A minibinder against the sulfur carrier protein ThiS

The binder covered a surface of bacterial ThiS made of several strands and their neighbouring loops, where hydrophobic side chains lay among polar groups and exposed backbone. Every gain, loss or tie described here was estimated by computation rather than measured, as were the structures.

Target sequence: MEVTVKLFASLGKYLPPGAKRNETVMEIADDVSVDQLITQLNLPRELTHLVLINGIYIEPEKREKTTFSPGDEFAVFPPIAGG

Starting binder sequence: GDEKLRKYISLFIDAVENGSSQEKIEEAAGYLIQALIEQDSEEMDEVLQAIFKVMTGEEPSEEQVEKLIEKLKSV

Here is the predicted structure of the unmutated complex.
């Protein structure tokens, strides 16, 4: 299935080569979870604070069991800088 | 609470209206989205969806940006 991946701000450096505007379409297997996709992107877990699918926040506790539907928009925003 | 949300709304609007860099606008959006999630309400979920639509996909039109700002000011 195809999923659109958008990694915002400084996270764009984790996108594969050829990505435009911090965005790429990825082909993933039907059983890939949010947690597994984060691993495939080589995103450090400490940078995965805000994870959304189609604008719906995915809680950390649910990421291992949450999978995708074709055409989903997966978005990650970096954490707020600590004080 | 509501003071933190309104602060981040103002900062996001200022960043957009002052023509800040895309990275700075995206950073401000991240702060705002986090504050909206912390509200844990259906009304704020609609605001979050509006931000998400503008921040993802193709470059948003000036009209789409203006509508988002009006919606944020009504919060």
């Amino acid at each position: 299935m195809e999923v659109t991946v958008k990694l915002f701000a400084s996270l764009g450096k984790y996108l594969p080569p050829g990505a435009k505007r911090n965005e790429t379409v990825m082909e993933i297997a039907d059983d890939v979870s949010v947690d597994q996709l984060i691993t495939q992107l080589n995103l450090p877990r400490e940078l995965t604070h805000l994870v959304l699918i189609n604008g719906i926040y995915i809680e950390p506790e649910k990421r291992e069991k949450t999978t995708f539907s074709p055409g989903d928009e997966f978005a990650v925003f970096p954490p707020i800088a600590g004080g | 609470g509501d003071e933190k949300l309104r602060k981040y709304i103002s900062l996001f609007i200022d960043a957009v209206e002052n023509g800040s860099s895309q990275e700075k606008i995206e950073e401000a959006a991240g702060y705002l989205i986090q504050a909206l999630i912390e509200q844990d309400s259906e009304e704020m979920d609609e605001v979050l969806q509006a931000i998400f639509k503008v921040m993802t996909g193709e470059e948003p039109s000036e009209e789409q940006v203006e509508k988002l700002i009006e919606k944020l000011k009504s919060v």

The 75-residue binder met this surface with its second and third helices. Each variant was compared with the parent sequence, the best design up to that point. Edited residues always belong to the binder.

The first variant changed Ile37 to Met and Leu48 to Asn. Ile37 had rested against target Tyr57, and Leu48 against target Gly55. It was inferior by the score and had no reliable docked position. Either edit may have disturbed hydrophobic packing, and both were dropped.

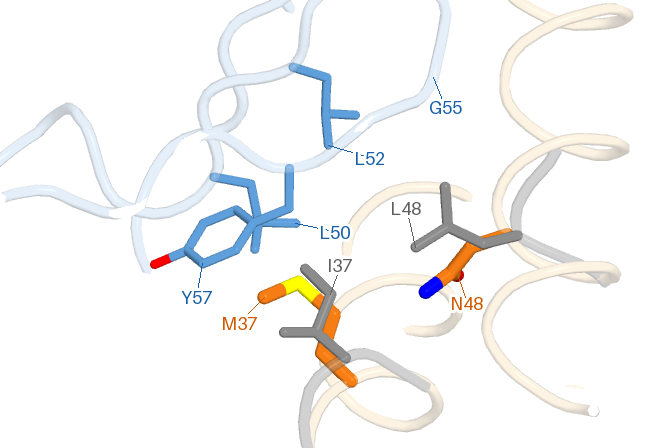
Ile37 to Met and Leu48 to Asn near target Leu50, Leu52, Gly55 and Tyr57, with old side chains gray, new ones orange and target residues blue. Throughout, dashed lines are the polar contacts of just the one model drawn; some don't hold up in repeat predictions, and the text doesn't count them.

Phe52 to Tyr altered a third-helix ring lying against target Asn54, Gly55, Glu73 and Ala75. The score was about level, so the parent sequence stayed. Tyrosine hydrogen-bonded to target Glu73 and the Gly55 backbone, but losses elsewhere, including the bond from binder Gln34 to target His49, may have offset this.

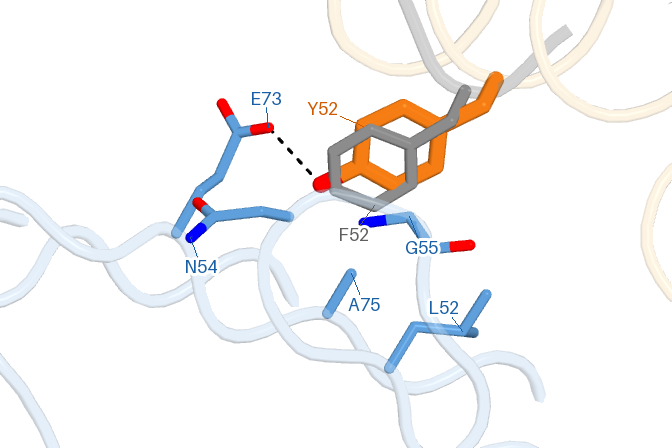
Phe52 to Tyr near target Leu52, Asn54, Gly55, Glu73 and Ala75.

Next came Tyr31 to Glu, in the second helix, where tyrosine had touched target Ile80 and hydrogen-bonded to the Ala81 backbone. This variant was superior by the score and became the parent sequence. Glutamate kept only the Ile80 contact, while binder Glu27 also reached Ile80 and binder Glu59 formed a salt bridge with target Arg21. Removing the bulky ring perhaps let the helix settle closer.

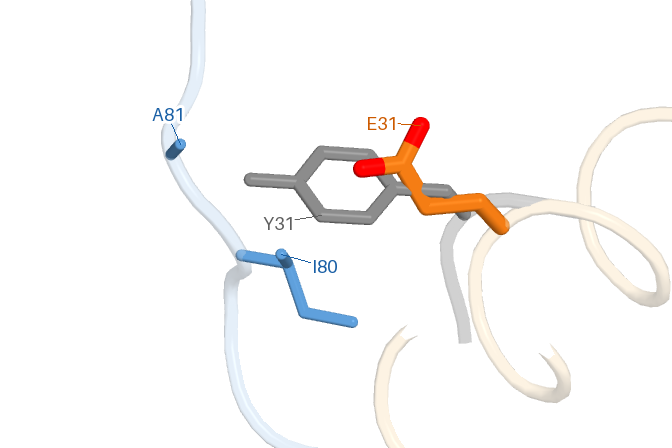
Tyr31 to Glu beside target Ile80 and Ala81.

Gln34 to Leu, Phe52 to Tyr and Ser74 to Lys were tried together. Gln34 had bonded to target His49 and touched Leu50, Phe52 had its earlier contacts, and Ser74, in the fourth helix, had no lasting partner. By the score the combination was superior, and all three edits were kept. Leu34 lay against target His49, Leu50 and Tyr57, Tyr52 touched target Leu52 and Gly55 and bonded to Glu73, and Lys74 stayed clear. In this new parent sequence, binder Glu31 also bonded to target His49. Leucine plausibly suited the largely hydrophobic patch, but no edit could take the credit alone.

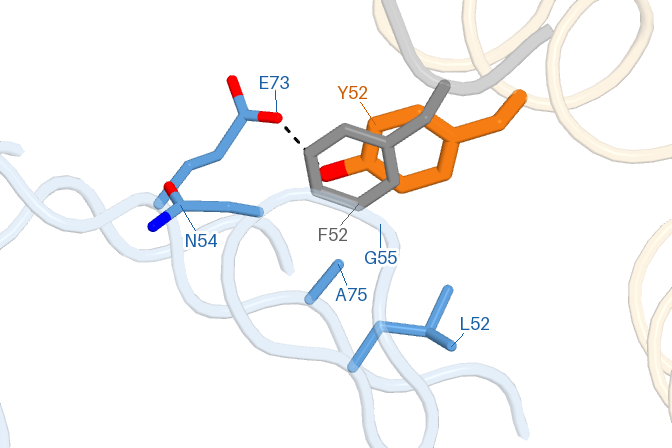
Phe52 to Tyr among target Leu52, Asn54, Gly55, Glu73 and Ala75.

Glu27 to Val and Glu31 to Ala replaced two acids touching target Ile80. Glu27 had hydrogen-bonded to the target's Ala81 backbone, and Glu31 to its His49 and Ile80 backbone. The pair was far inferior by the score and was discarded. Both replacements still touched Ile80, but their side chains could not hydrogen-bond, which probably explained the drop.

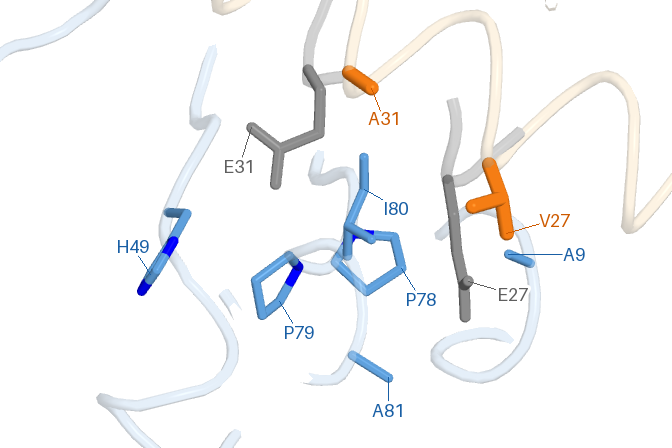
Glu27 to Val and Glu31 to Ala near target His49, Ile80 and Ala81.

Another variant combined Glu23 to Arg with Glu59 to Asp. Glu23 had touched target Ala9 and Ser10, while Glu59, in a loop, no longer had a regular partner. The score scarcely moved, and neither edit was kept. Arg23 retained Ala9, and Asp59 formed a salt bridge with target Arg21. Position 23 seemed tolerant of either charge.

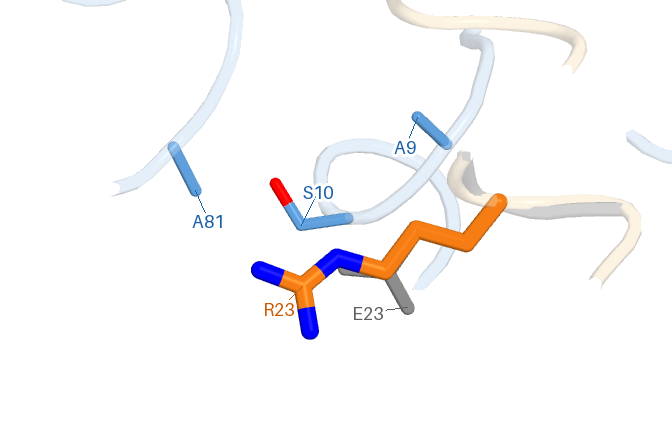
Glu23 to Arg near target Ala9, Ser10 and Ala81.

Glu31 to Met changed just the residue bonded to target His49 and the Ile80 backbone. By the score it was far inferior, so glutamate stayed. No dependable binding arrangement was predicted. Methionine has similar reach but no carboxylate, suggesting that the polar tip mattered here.

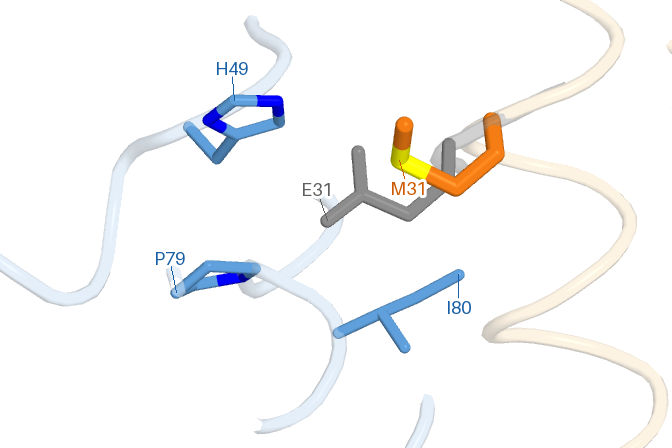
Glu31 to Met near target His49, Pro79 and Ile80.

Val47 to Leu enlarged a third-helix residue with no persistent target contact. It roughly tied with the parent sequence and was not adopted. Leucine also stayed off the target, presumably leaving the interface undisturbed.

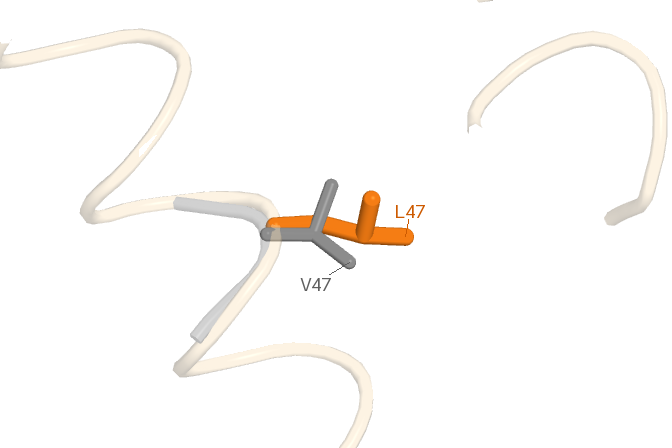
Val47 to Leu, with no target residue near enough to draw.

Glu27 to Met, Gly30 to Thr and Glu59 to Gln came next. Glu27 had engaged target Ile80 and Ala81, Gly30 had grazed target Leu50 and Phe77, and Glu59 had no stable contact. Far inferior by the score, this variant was set aside. Its placement on ThiS was uncertain. Losing the Glu27 hydrogen bond or crowding the space over Gly30 could have been responsible.

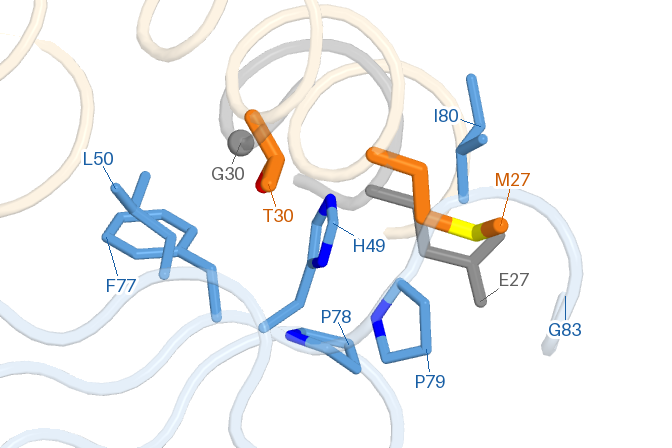
Glu27 to Met and Gly30 to Thr near target Leu50, Phe77 and Ile80.

Glu31 to Leu, Ile33 to Gly and Ile37 to Val all fell in the second helix. Glu31 had held target His49 and Ile80, Ile33 had touched target Leu50, and Ile37 target Tyr57. The result was far inferior by the score, and the parent sequence stood. No convincing complex emerged. Losing Glu31 might have sufficed, though the other edits removed hydrophobic bulk and glycine tends to destabilize helices.

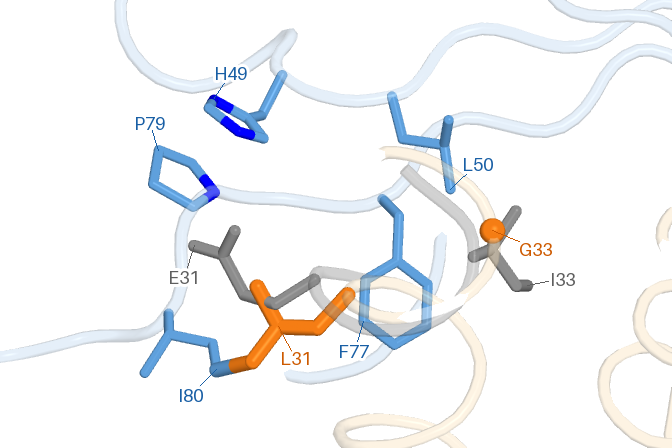
Glu31 to Leu and Ile33 to Gly near target His49, Leu50, Phe77 and Ile80.

Leu48 to Ala was paired with Glu58 to Gly. Leu48 had by then only brushed target Gly55, and Glu58, in a loop, had no regular contact. The variant proved superior by the score and became the parent sequence. Neither new residue held the target, but binder Tyr52 gained contacts with target Ala75 and Phe77. The third helix may have seated better, through either edit or both.

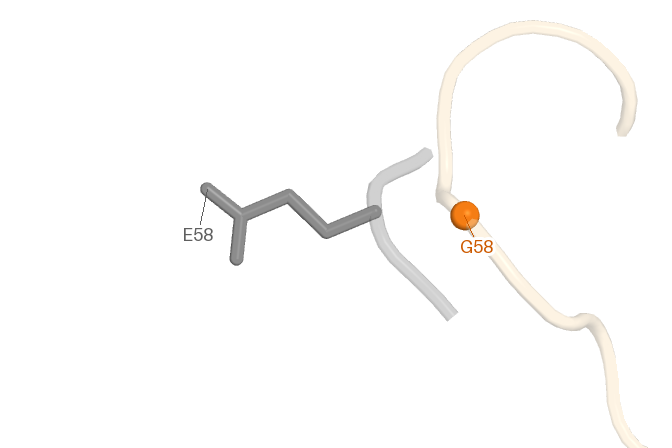
Glu58 to Gly, with no target residue within drawing range.

Met55 to Phe and Thr56 to Ala altered the end of the third helix. Met55 had grazed target Phe8 and Phe77, and Thr56 had rested on Phe8. The score was essentially unchanged, and the edits were left behind. Phe55 only skimmed Phe8, so the added ring apparently found little to pack against, while the Ala56 backbone bonded to target Lys6.

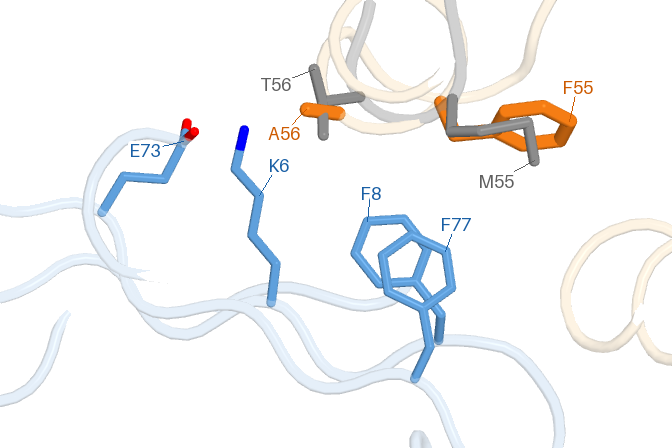
Met55 to Phe and Thr56 to Ala near target Lys6, Phe8, Glu73 and Phe77.

Gly57 to Ala changed a loop residue that then had no lasting target contact. It was comparable by the score and was not kept. Alanine found no partner either, and the loop seemed to tolerate its methyl group.

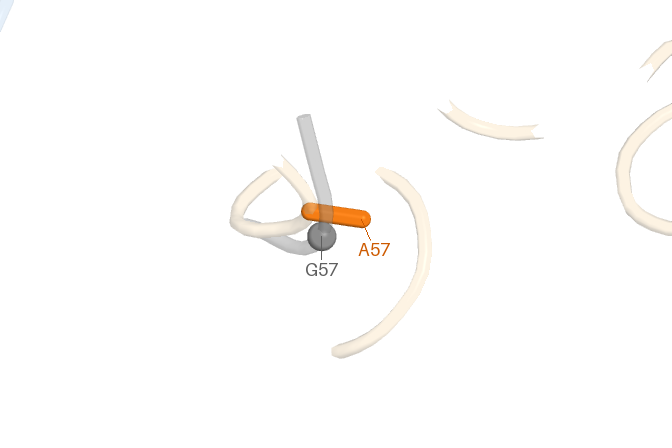
Gly57 to Ala, with no target residue close enough to show.

Thr56 to Ala was then tried alone, at the contact with target Phe8. The score came out about even, and threonine stayed. The Ala56 backbone again bonded to target Lys6, and binder Gln49 touched target Gly55, perhaps compensating for the lost packing.

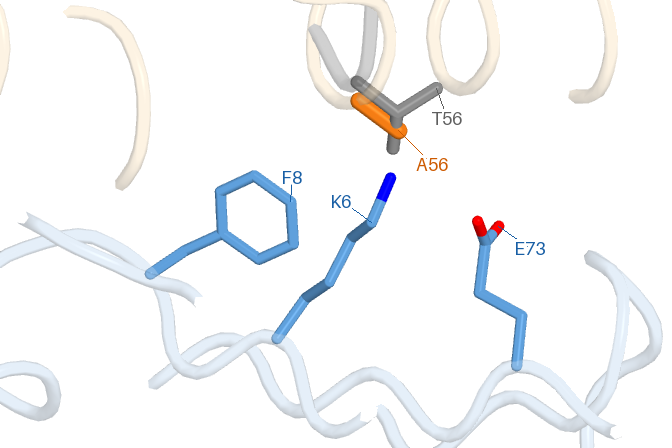
Thr56 to Ala near target Lys6, Phe8 and Glu73.

Ile51 to Leu reshaped a third-helix residue without a consistent target partner. Neither superior nor inferior by the score, it was not retained. Leucine gained no contact, and the salt bridge from binder Glu26 to target Arg21 disappeared, suggesting that this bridge was dispensable.

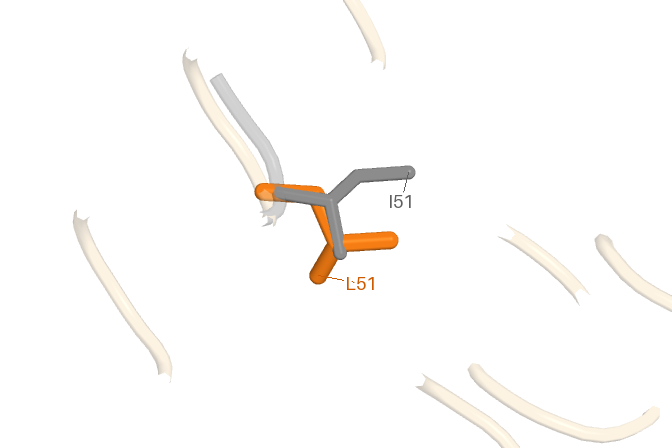
Ile51 to Leu, with no target residue near enough to appear.

Tyr8 to Val, Glu26 to Met and Glu31 to Arg were made together. Tyr8, in the first helix, had touched target Ile80, and Glu31 had bonded to target His49 and Ile80. Glu26 had lain against target Phe8 and Ala9, bonding to the Ala9 backbone and pairing with Arg21. The score placed this variant far inferior, and it was dropped. It could not be docked with confidence. Removing both carboxylates was a likely cause, although the edits could not be separated.

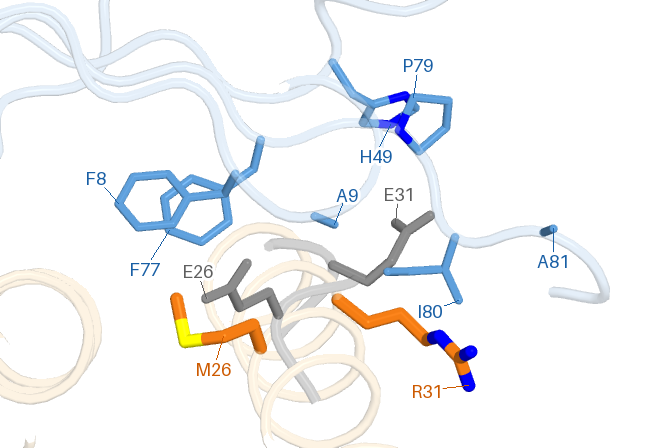
Glu26 to Met and Glu31 to Arg near target Phe8, Ala9, His49 and Ile80.

Glu26 to Lys reversed the charge beside target Phe8, Ala9 and Arg21. It was far inferior by the score, so glutamate remained. The prediction gave no trustworthy placement. Lysine could not accept the Ala9 backbone hydrogen bond and probably repelled Arg21.

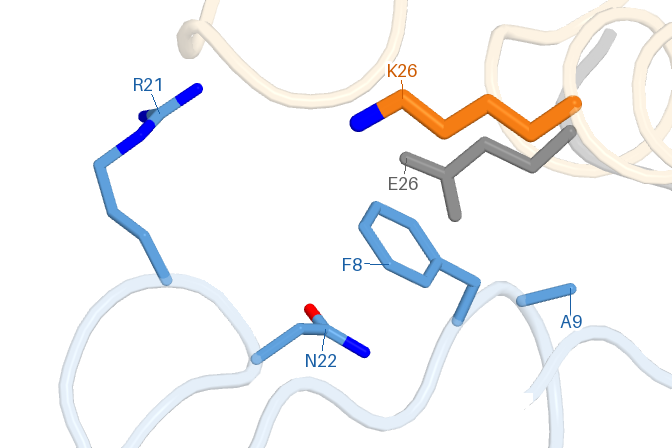
Glu26 to Lys near target Phe8, Ala9, Arg21 and Asn22.

The best design carried Tyr31 to Glu, Gln34 to Leu, Leu48 to Ala, Phe52 to Tyr, Glu58 to Gly and Ser74 to Lys. It was far superior to the start by the score, with a confidently predicted interface.

Final binder sequence: GDEKLRKYISLFIDAVENGSSQEKIEEAAGELILALIEQDSEEMDEVAQAIYKVMTGGEPSEEQVEKLIEKLKKV

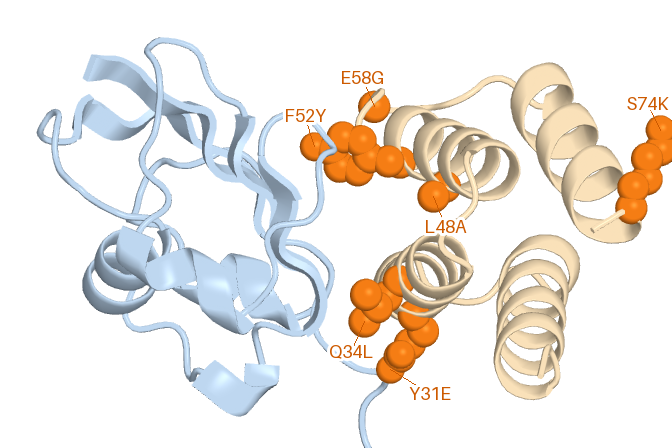
The final complex, with the target pale blue, the binder pale orange and side chains differing from the start as orange spheres.

The predictions favored a second helix with acids flanking a hydrophobic middle. The clearest preferences were binder Glu26, facing target Ala9 and Arg21, and binder Glu31, facing target His49 and Ile80. Binder Glu27, bonded to the target's Ala81 backbone, also looked valuable but was never edited alone. Binder Ile33, Leu34 and Ile37 supplied aliphatic packing over target Leu50 and Tyr57, and an aromatic ring at binder position 52 covered target Gly55, Ala75 and Phe77. Binder positions 23, 47, 51, 55, 56, 57 and 59 tolerated some substitution. The predictions weighed against lysine at binder position 26 and uncharged replacements at 31 and, less certainly, against losing the acid at 27, adding bulk at 30 or trimming 33 and 37.